Minibinder variants against cob(I)yrinic acid a,c-diamide adenosyltransferase

The target was cob(I)yrinic acid a,c-diamide adenosyltransferase from Veillonellaceae.

Target sequence: MDTGFIHIYYGNGKGKTTAAVGLAVRCAGRGGQVWFAQFLKAGNTGELTIFSRIPEITVWRAGGPSKFTSQMTAAERLQTAARQNRLWRRLLHHCHEAPPDLLVLDELLVAMSLGFIPEKEIIRFFHTKPPQTEIVLTGHTPSRKLLAAADYISQITAVKHPFTRGIPARIGIEK

Starting binder sequence: NLPSPDEFYDRVLEALDRLDAIQRLAEGFGPDSPIAKRVKAILDGFRDVLAAIGKEYIRQVAAAQ

Modelled complex:
């Protein structure tokens, strides 16, 4: 594949990260080098255990808060922003030196919407990225500028969900 | 001239790590000891100052872009 395309998975439904995981596995299964980067997440998710056994997949993590942003002190918010920015800048640096075939930026759009990563830097990366690198972003509804820059756009909408009946996220299914 | 985001956020993380290290020294006498509580209160003040600096940096970077 001569040109890497940009994918955005967004919406209020479950499945954004799961779709990105599936693409990572597909790419790795064909011998592609995959970087799976997680923004904001505090704990391990089930896929990280499997990814540790796949040589083609490299996991990058920023570390995330154990509490909602509404519950953070200003210093905790700044520390969180600094961790997300450090991950983002390290990814940019290493990607330009020795790019992967697929770069998954899980929850990057959430980090952007919280004000941790500037939108202008994401858009600039789309224009400066290595041409062969495929990119996937996940998160909340992106701006019109981000939508216009993407080549694939998938919206995941919750049509029905057990949460409306009070069932919380379950280990091995939602986390 | 504003520092680059790389420089700024690295300095923020370094500063917070140093405040945490000082707090851990005081907590060696017991996390609920009078010295640990007093040191935490002072260091929380410095955390507030750093947060104010961070808020201003983010605002100025946004205005310059």
């Amino acid at each position: 594949m001569d040109t890497g395309f940009i994918h955005i998975y967004y919406g209020n439904g479950k499945g954004k990260t799961t779709a990105a995981v599936g693409l990572a596995v597909r790419c790795a299964g064909r011998g592609g080098q995959v970087w799976f980067a997680q923004f904001l997440k505090a704990g391990n998710t089930g896929e990280l255990t499997i990814f540790s056994r796949i040589p083609e997949i490299t996991v990058w993590r920023a570390g995330g808060p154990s509490k909602f942003t509404s519950q953070m002190t200003a210093a905790e918010r700044l520390q969180t922003a600094a961790r997300q920015n450090r991950l983002w800048r390290r990814l940019l640096h290493h990607c330009h030196e020795a790019p992967p075939d697929l770069l998954v930026l899980d929850e990057l759009l959430v980090a952007m919407s919280l004000g941790f990563i500037p939108e202008k830097e994401i858009i600039r990366f789309f224009h400066t990225k290595p041409p062969q690198t495929e990119i996937v972003l996940t998160g909340h509804t992106p701006s019109r500028k981000l939508l216009a820059a993407a080549d694939y756009i998938s919206q995941i909408t919750a049509v029905k969900h057990p949460f409306t009946r009070g069932i919380p996220a379950r280990i091995g299914i939602e986390k | 001239n504003l520092p680059s985001p790389d420089e700024f956020y690295d300095r923020v993380l370094e500063a917070l790590d140093r405040l945490d290290a000082i707090q851990r020294l005081a907590e060696g006498f017991g996390p609920d000891s009078p010295i640990a509580k007093r040191v935490k209160a002072i260091l929380d003040g410095f955390r507030d100052v750093l947060a104010a600096i961070g808020k201003e940096y983010i605002r100025q970077v946004a205005a310059a872009q």

All structures and changes in binding described here were computed, not measured.

1. The first variant changed binder Val12 to Ala in helix 1 and Leu50 to Ile in helix 2. Val12 had rested against target Leu78, which Leu50 only grazed. Predicted binding worsened, and the starting design remained the parent sequence. No reliable pose emerged, but alanine may have been too short to cover the target's leucine.

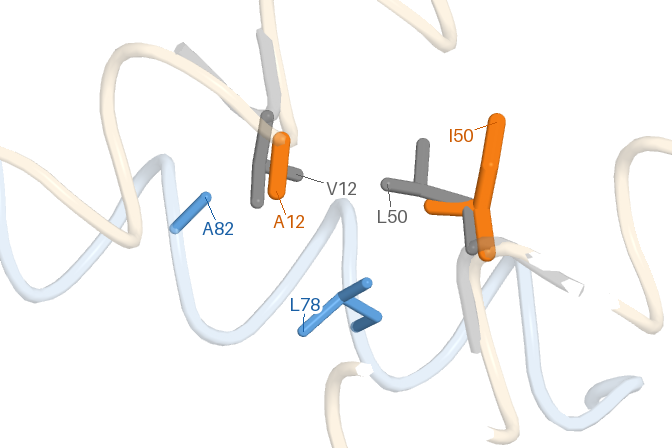
Val12 to Ala and Leu50 to Ile near target Leu78 and Ala82, with old side chains gray, new ones orange and target residues blue. Dashes in these pictures mark polar contacts in a single prediction; the text goes by what most predictions agree on, which may be fewer bonds.

2. Binder Asp6 to Ser was paired with Arg47 to Glu. Asp6, in helix 1, had formed a salt bridge with target Arg89, while Arg47, in helix 2, lay against target Ala75. The pair was predicted to weaken the interaction and was dropped. The binder could not be placed with confidence. Losing the charge opposite Arg89 was a plausible cause, though the charge reversal at 47 may also have mattered.

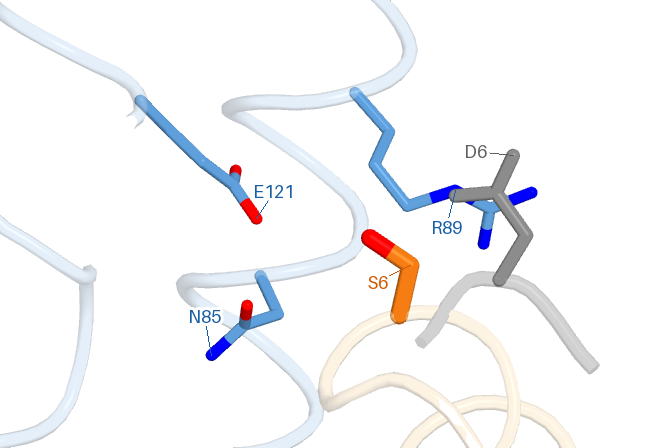
Asp6 to Ser, with target Asn85, Arg89 and Glu121.

3. In binder helix 2, Leu50 to Ile came with Ile58 to Phe. Leu50 had skimmed target Leu78, and Ile58 had no consistent partner. The modelled interface was plausibly more stable, and both mutations entered the parent sequence. Each new side chain touched Leu78 only lightly. The ring may have extended the hydrophobic face, but neither mutation was tested alone.

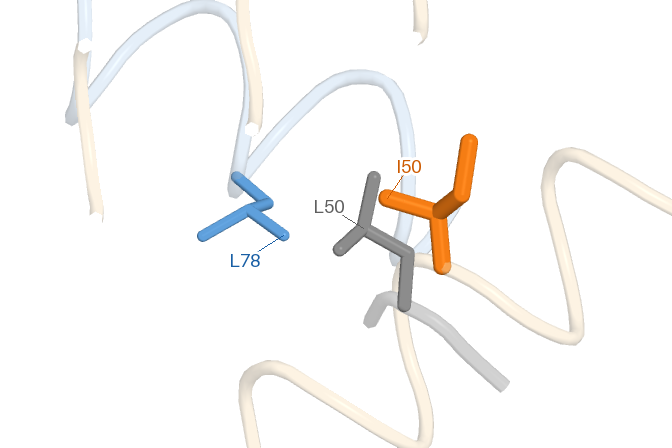
Leu50 to Ile beside target Leu78.

4. Binder Pro5 to Val altered a residue early in helix 1 that made no persistent target contact in this parent sequence. Our calculations indicated that it favored complex formation, and it was kept. Valine found no steady partner either, but binder Leu13 now met target Arg83, and binder Asp17 gained a hydrogen bond to target Gln79 and a salt bridge with Arg83. Replacing the rigid proline perhaps let the helix settle differently.

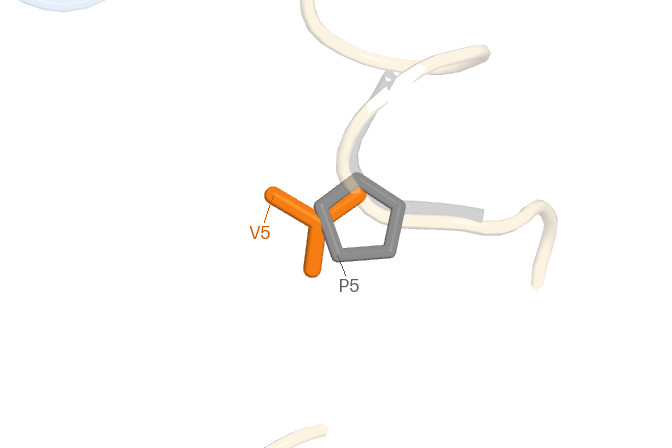
Pro5 to Val, with no target residue near enough to draw.

5. Binder Leu13 to Ser and Leu16 to Thr both lay in helix 1. Leu13 had sat against target Ala82, Arg83 and Arg86, and Leu16 against target Gln79. Predicted binding worsened greatly, and the parent sequence stood. There was no dependable pose, but small polar residues probably could not replace the leucines' packing on alanine and the aliphatic stems of the longer target side chains.

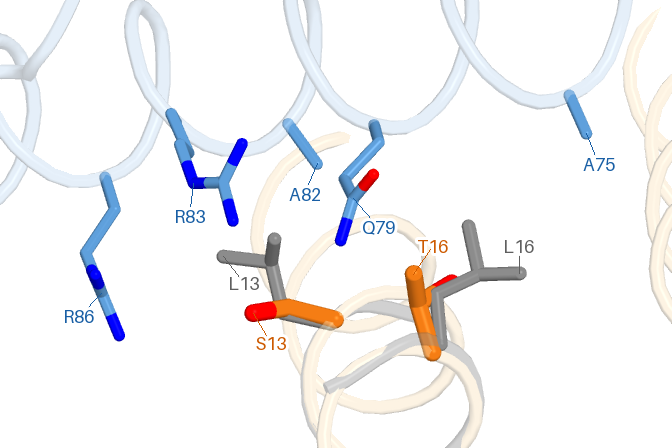
Leu13 to Ser and Leu16 to Thr overlaid on the parent pose, with target Ala75, Gln79, Ala82, Arg83 and Arg86.

6. Asp32 to Asn, in a binder loop, accompanied Phe46 to Leu in helix 2. Neither original residue had a lasting target contact. The pair left the predicted interaction about the same and was not retained. The replacements also stayed clear of the target, which likely explained the indifference.

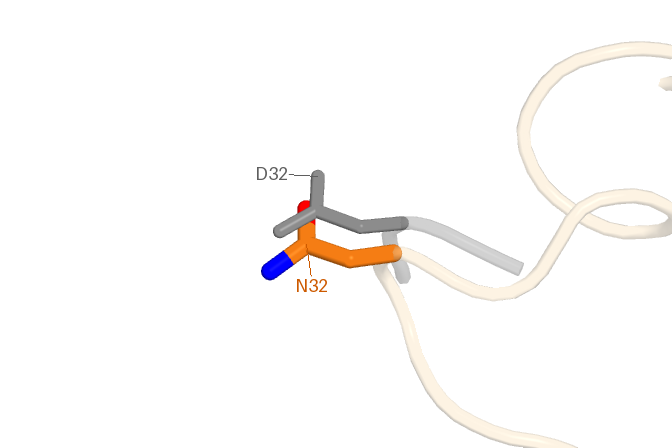
Asp32 to Asn, with no target residue within drawing range.

7. Binder Val12 to Tyr changed only the valine lying against target Leu78. The modelled interface was plausibly far less stable, so valine stayed. No convincing placement was found. The phenol ring was probably too large for the space between the binder and target helices.

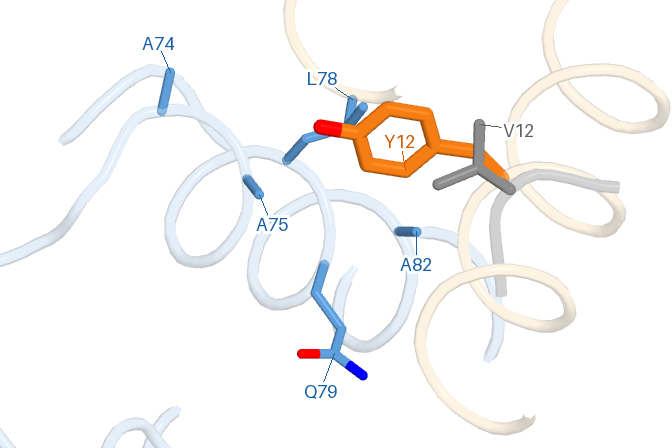
Val12 to Tyr overlaid on the parent pose, with target Ala74, Ala75, Leu78, Gln79 and Ala82.

8. Binder Leu13 to Trp was combined with Gly54 to Phe. Leu13 had nestled among target Ala82, Arg83 and Arg86, while Gly54, in helix 2, just reached target Leu78. Our calculations indicated that the pair strongly disfavored complex formation, and it was discarded. The pose was uncertain, but either large ring could have held the helices apart.

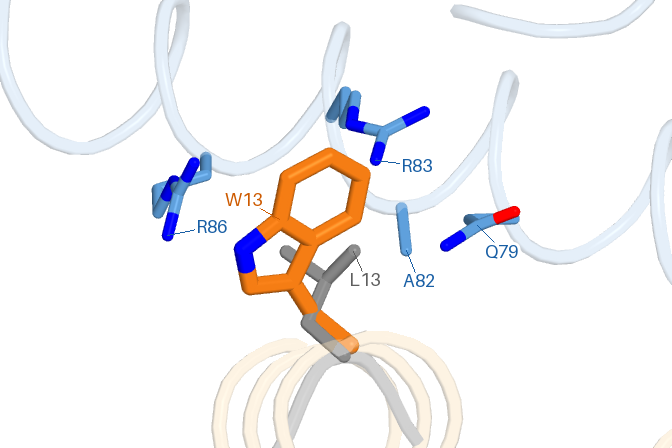
Leu13 to Trp overlaid on the parent pose, with target Gln79, Ala82, Arg83 and Arg86.

9. Binder helix 1 received Tyr9 to Ser and Leu16 to Phe. Tyr9 had covered target Ala81, Ala82 and Asn85, and Leu16 had met target Gln79. Predicted binding improved, and both mutations joined the parent sequence. Ser9 hydrogen-bonded to target Asn85 and the backbone of Ala82, and fitted against Asn85 and the target loop residue Phe116. Phe16 spanned target Ala75 and Gln79. Binder Val5 and Phe8 also reached Phe116, and binder Asp6 gained a hydrogen bond to Asn85. In exchange, binder Asp17 and Asp20 lost their hydrogen bonds to Gln79, and Asp17 its salt bridge with target Arg83. The smaller serine may have let the helix approach the loop while phenylalanine broadened the packing farther along, though their contributions were not separated.

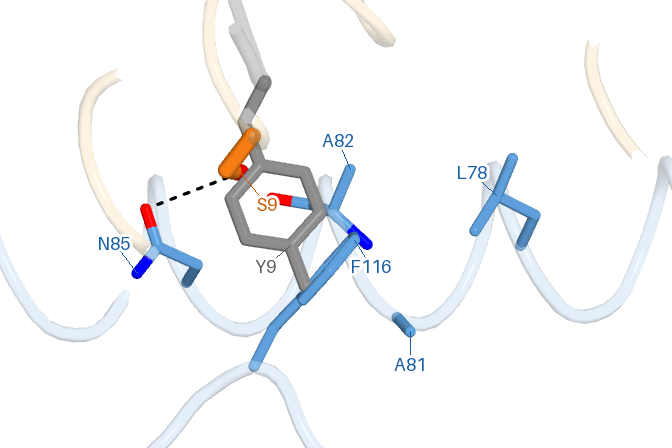
Tyr9 to Ser, with target Leu78, Ala81, Ala82, Asn85 and Phe116.

10. Binder Val5 to Phe and Phe8 to Ile replaced two helix 1 residues that leaned on target Phe116. Together they were predicted to weaken the interaction sharply, and neither was kept. With no trustworthy pose, the reason stayed open. Both positions remained hydrophobic, suggesting that shape mattered around Phe116.

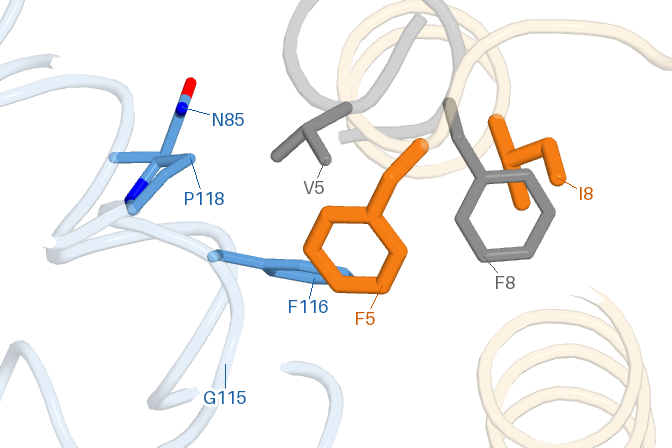
Val5 to Phe and Phe8 to Ile overlaid on the parent pose, with target Asn85, Gly115, Phe116 and Pro118.

11. Binder Asp6 to Gln came with Arg47 to Val. Asp6 had hydrogen-bonded to target Asn85 and paired with target Arg89, whereas Arg47 by now only brushed target Ala75. The computed interface was plausibly much less stable, and the parent sequence was retained. Gln6 still lay against Arg89 but made neither the salt bridge nor the hydrogen bond, while Val47 kept the glancing contact. That pointed to the lost carboxylate, without excluding a cost at 47.

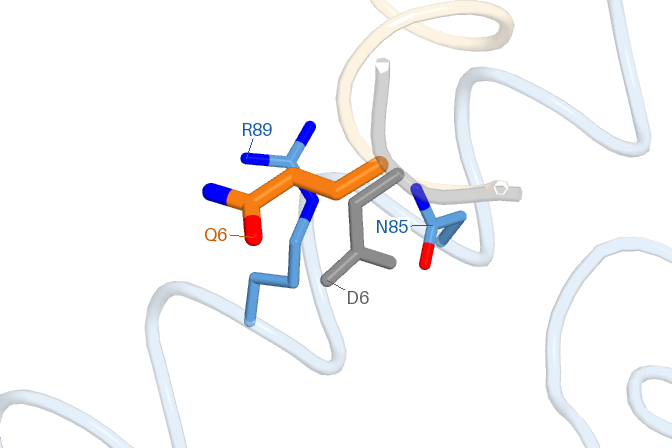
Asp6 to Gln, with target Asn85 and Arg89.

12. Binder Asp10 to Gln was joined by Arg47 to Ile. Asp10, in helix 1, had made its own salt bridge with target Arg89, and Arg47 had grazed target Ala75. Our calculations indicated that the variant heavily disfavored complex formation, and it was set aside. No pose was well defined, but a neutral amide would be expected to hold the target's arginine less firmly than an acid.

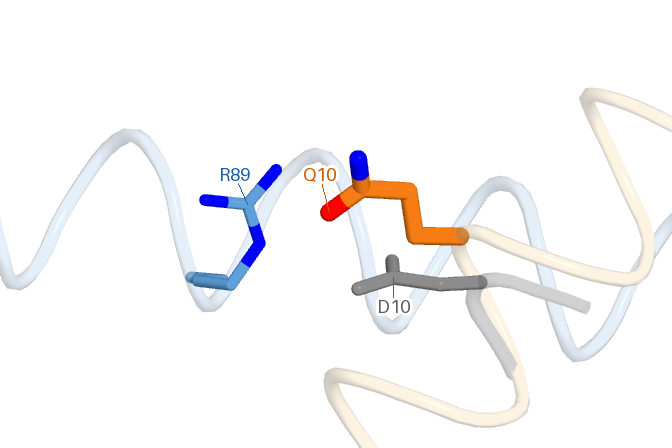
Asp10 to Gln beside target Arg89.

13. Binder Asp10 to Ile and Arg47 to Val again replaced the acid paired with target Arg89 and the arginine skimming target Ala75. Predicted binding worsened markedly, leaving the parent sequence unchanged. The binder had no reliable placement. Loss of the salt bridge again fitted, although this variant and the previous two all put a β-branched residue at 47, which could have destabilized helix 2.

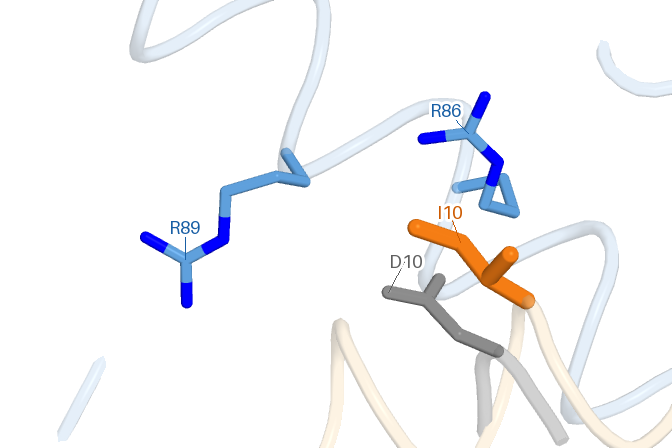
Asp10 to Ile, with target Arg86 and Arg89.

14. Binder Ser9 to Leu accompanied Phe16 to Leu. Ser9 had hydrogen-bonded to target Ala82 and Asn85 and touched Phe116, while Phe16 covered target Ala75 and Gln79. The pair was predicted to weaken the interaction greatly and was not adopted. Leu9 contacted Ala82 and Asn85 without hydrogen bonds, and Leu16 reached only Gln79. Binder Val5 and Phe8 lost Phe116, and binder Asp6 lost its bond to Asn85, while binder Asp17 and Asp20 regained their earlier polar contacts. This resembled the arrangement with Tyr9, suggesting that bulk at 9 kept the helix off the target loop, although position 16 changed in both comparisons.

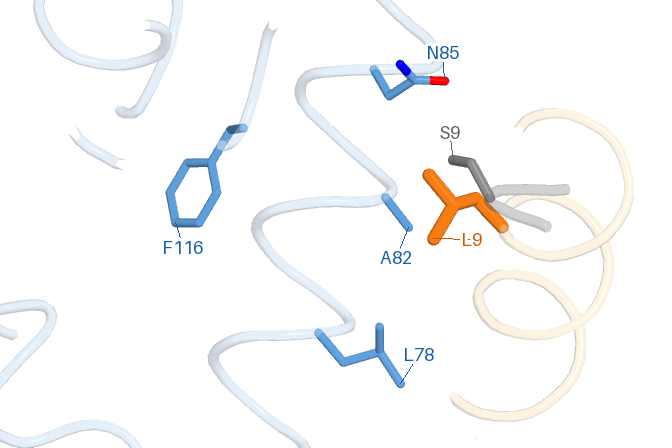
Ser9 to Leu, with target Leu78, Ala82, Asn85 and Phe116.

15. Binder Phe8 to Trp was paired with Leu13 to Arg. Phe8 had rested on target Phe116, and Leu13 on target Ala82, Arg83 and Arg86. The modelled interface was plausibly far less stable, and both mutations were dropped. The geometry was unresolved, but the new arginine may have been repelled by the target's two, and tryptophan may have crowded the loop.

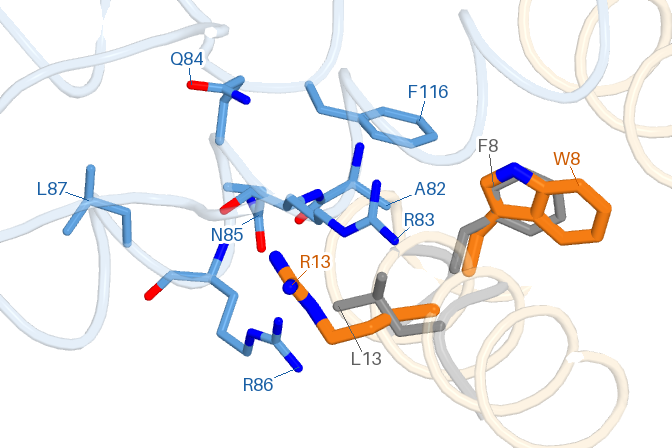
Leu13 to Arg and Phe8 to Trp overlaid on the parent pose, with target residues including Ala82, Arg83, Arg86 and Phe116.

16. Binder Asp6 to Trp came with Gly54 to Phe. Asp6 had engaged target Asn85 and Arg89, and Gly54 had lightly touched target Leu78. Our calculations indicated that the pair strongly disfavored complex formation, so the parent sequence stood. No clear pose emerged. Tryptophan could not supply the salt bridge, and Phe54, shared with variant 8, may have collided with Leu78.

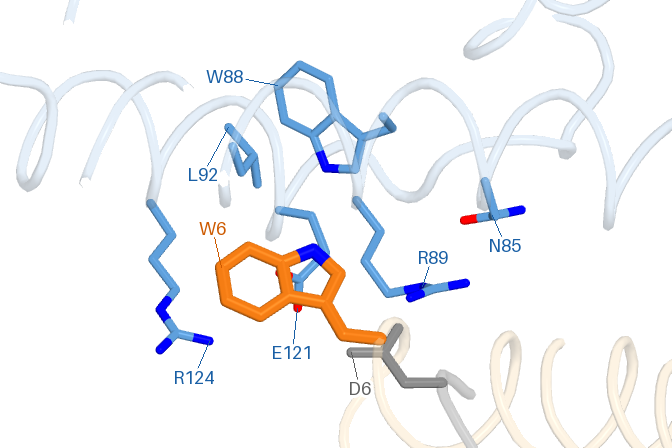
Asp6 to Trp, with target Asn85, Trp88, Arg89, Leu92, Glu121 and Arg124.

The best design was variant 9, carrying Pro5 to Val, Tyr9 to Ser, Leu16 to Phe, Leu50 to Ile and Ile58 to Phe. It was predicted to bind far better than the start, with a confidently modelled interface.

Final binder sequence: NLPSVDEFSDRVLEAFDRLDAIQRLAEGFGPDSPIAKRVKAILDGFRDVIAAIGKEYFRQVAAAQ

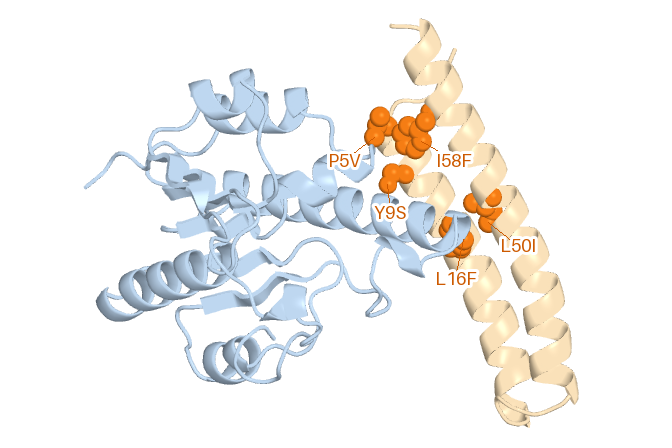
The whole final complex, with the target pale blue, the binder pale orange and side chains that differ from the start as orange spheres.

The predictions favored an interface carried mainly by binder helix 1. Its polar side used acids at 6 and 10 facing target Arg89, and a small hydrogen-bonding serine at 9 beside target Ala82 and Asn85. Its hydrophobic side used a compact valine at 12 on target Leu78 and Ala82, leucine at 13 against target Ala82, Arg83 and Arg86, and phenylalanine at 16 over target Ala75 and Gln79. Binder Val5 and Phe8 met target Phe116. From helix 2, binder Ala51 lay on target Ala74 and Ala75, and binder Phe58 on target Gly115 and Phe116. With the caveat that most mutations came in pairs, the predictions argued against removing the acids at 6 or 10, adding bulk at 9, 12 or 54, reshaping the pair at 5 and 8, placing polar or oversized residues at 13, and putting acidic or β-branched residues at 47.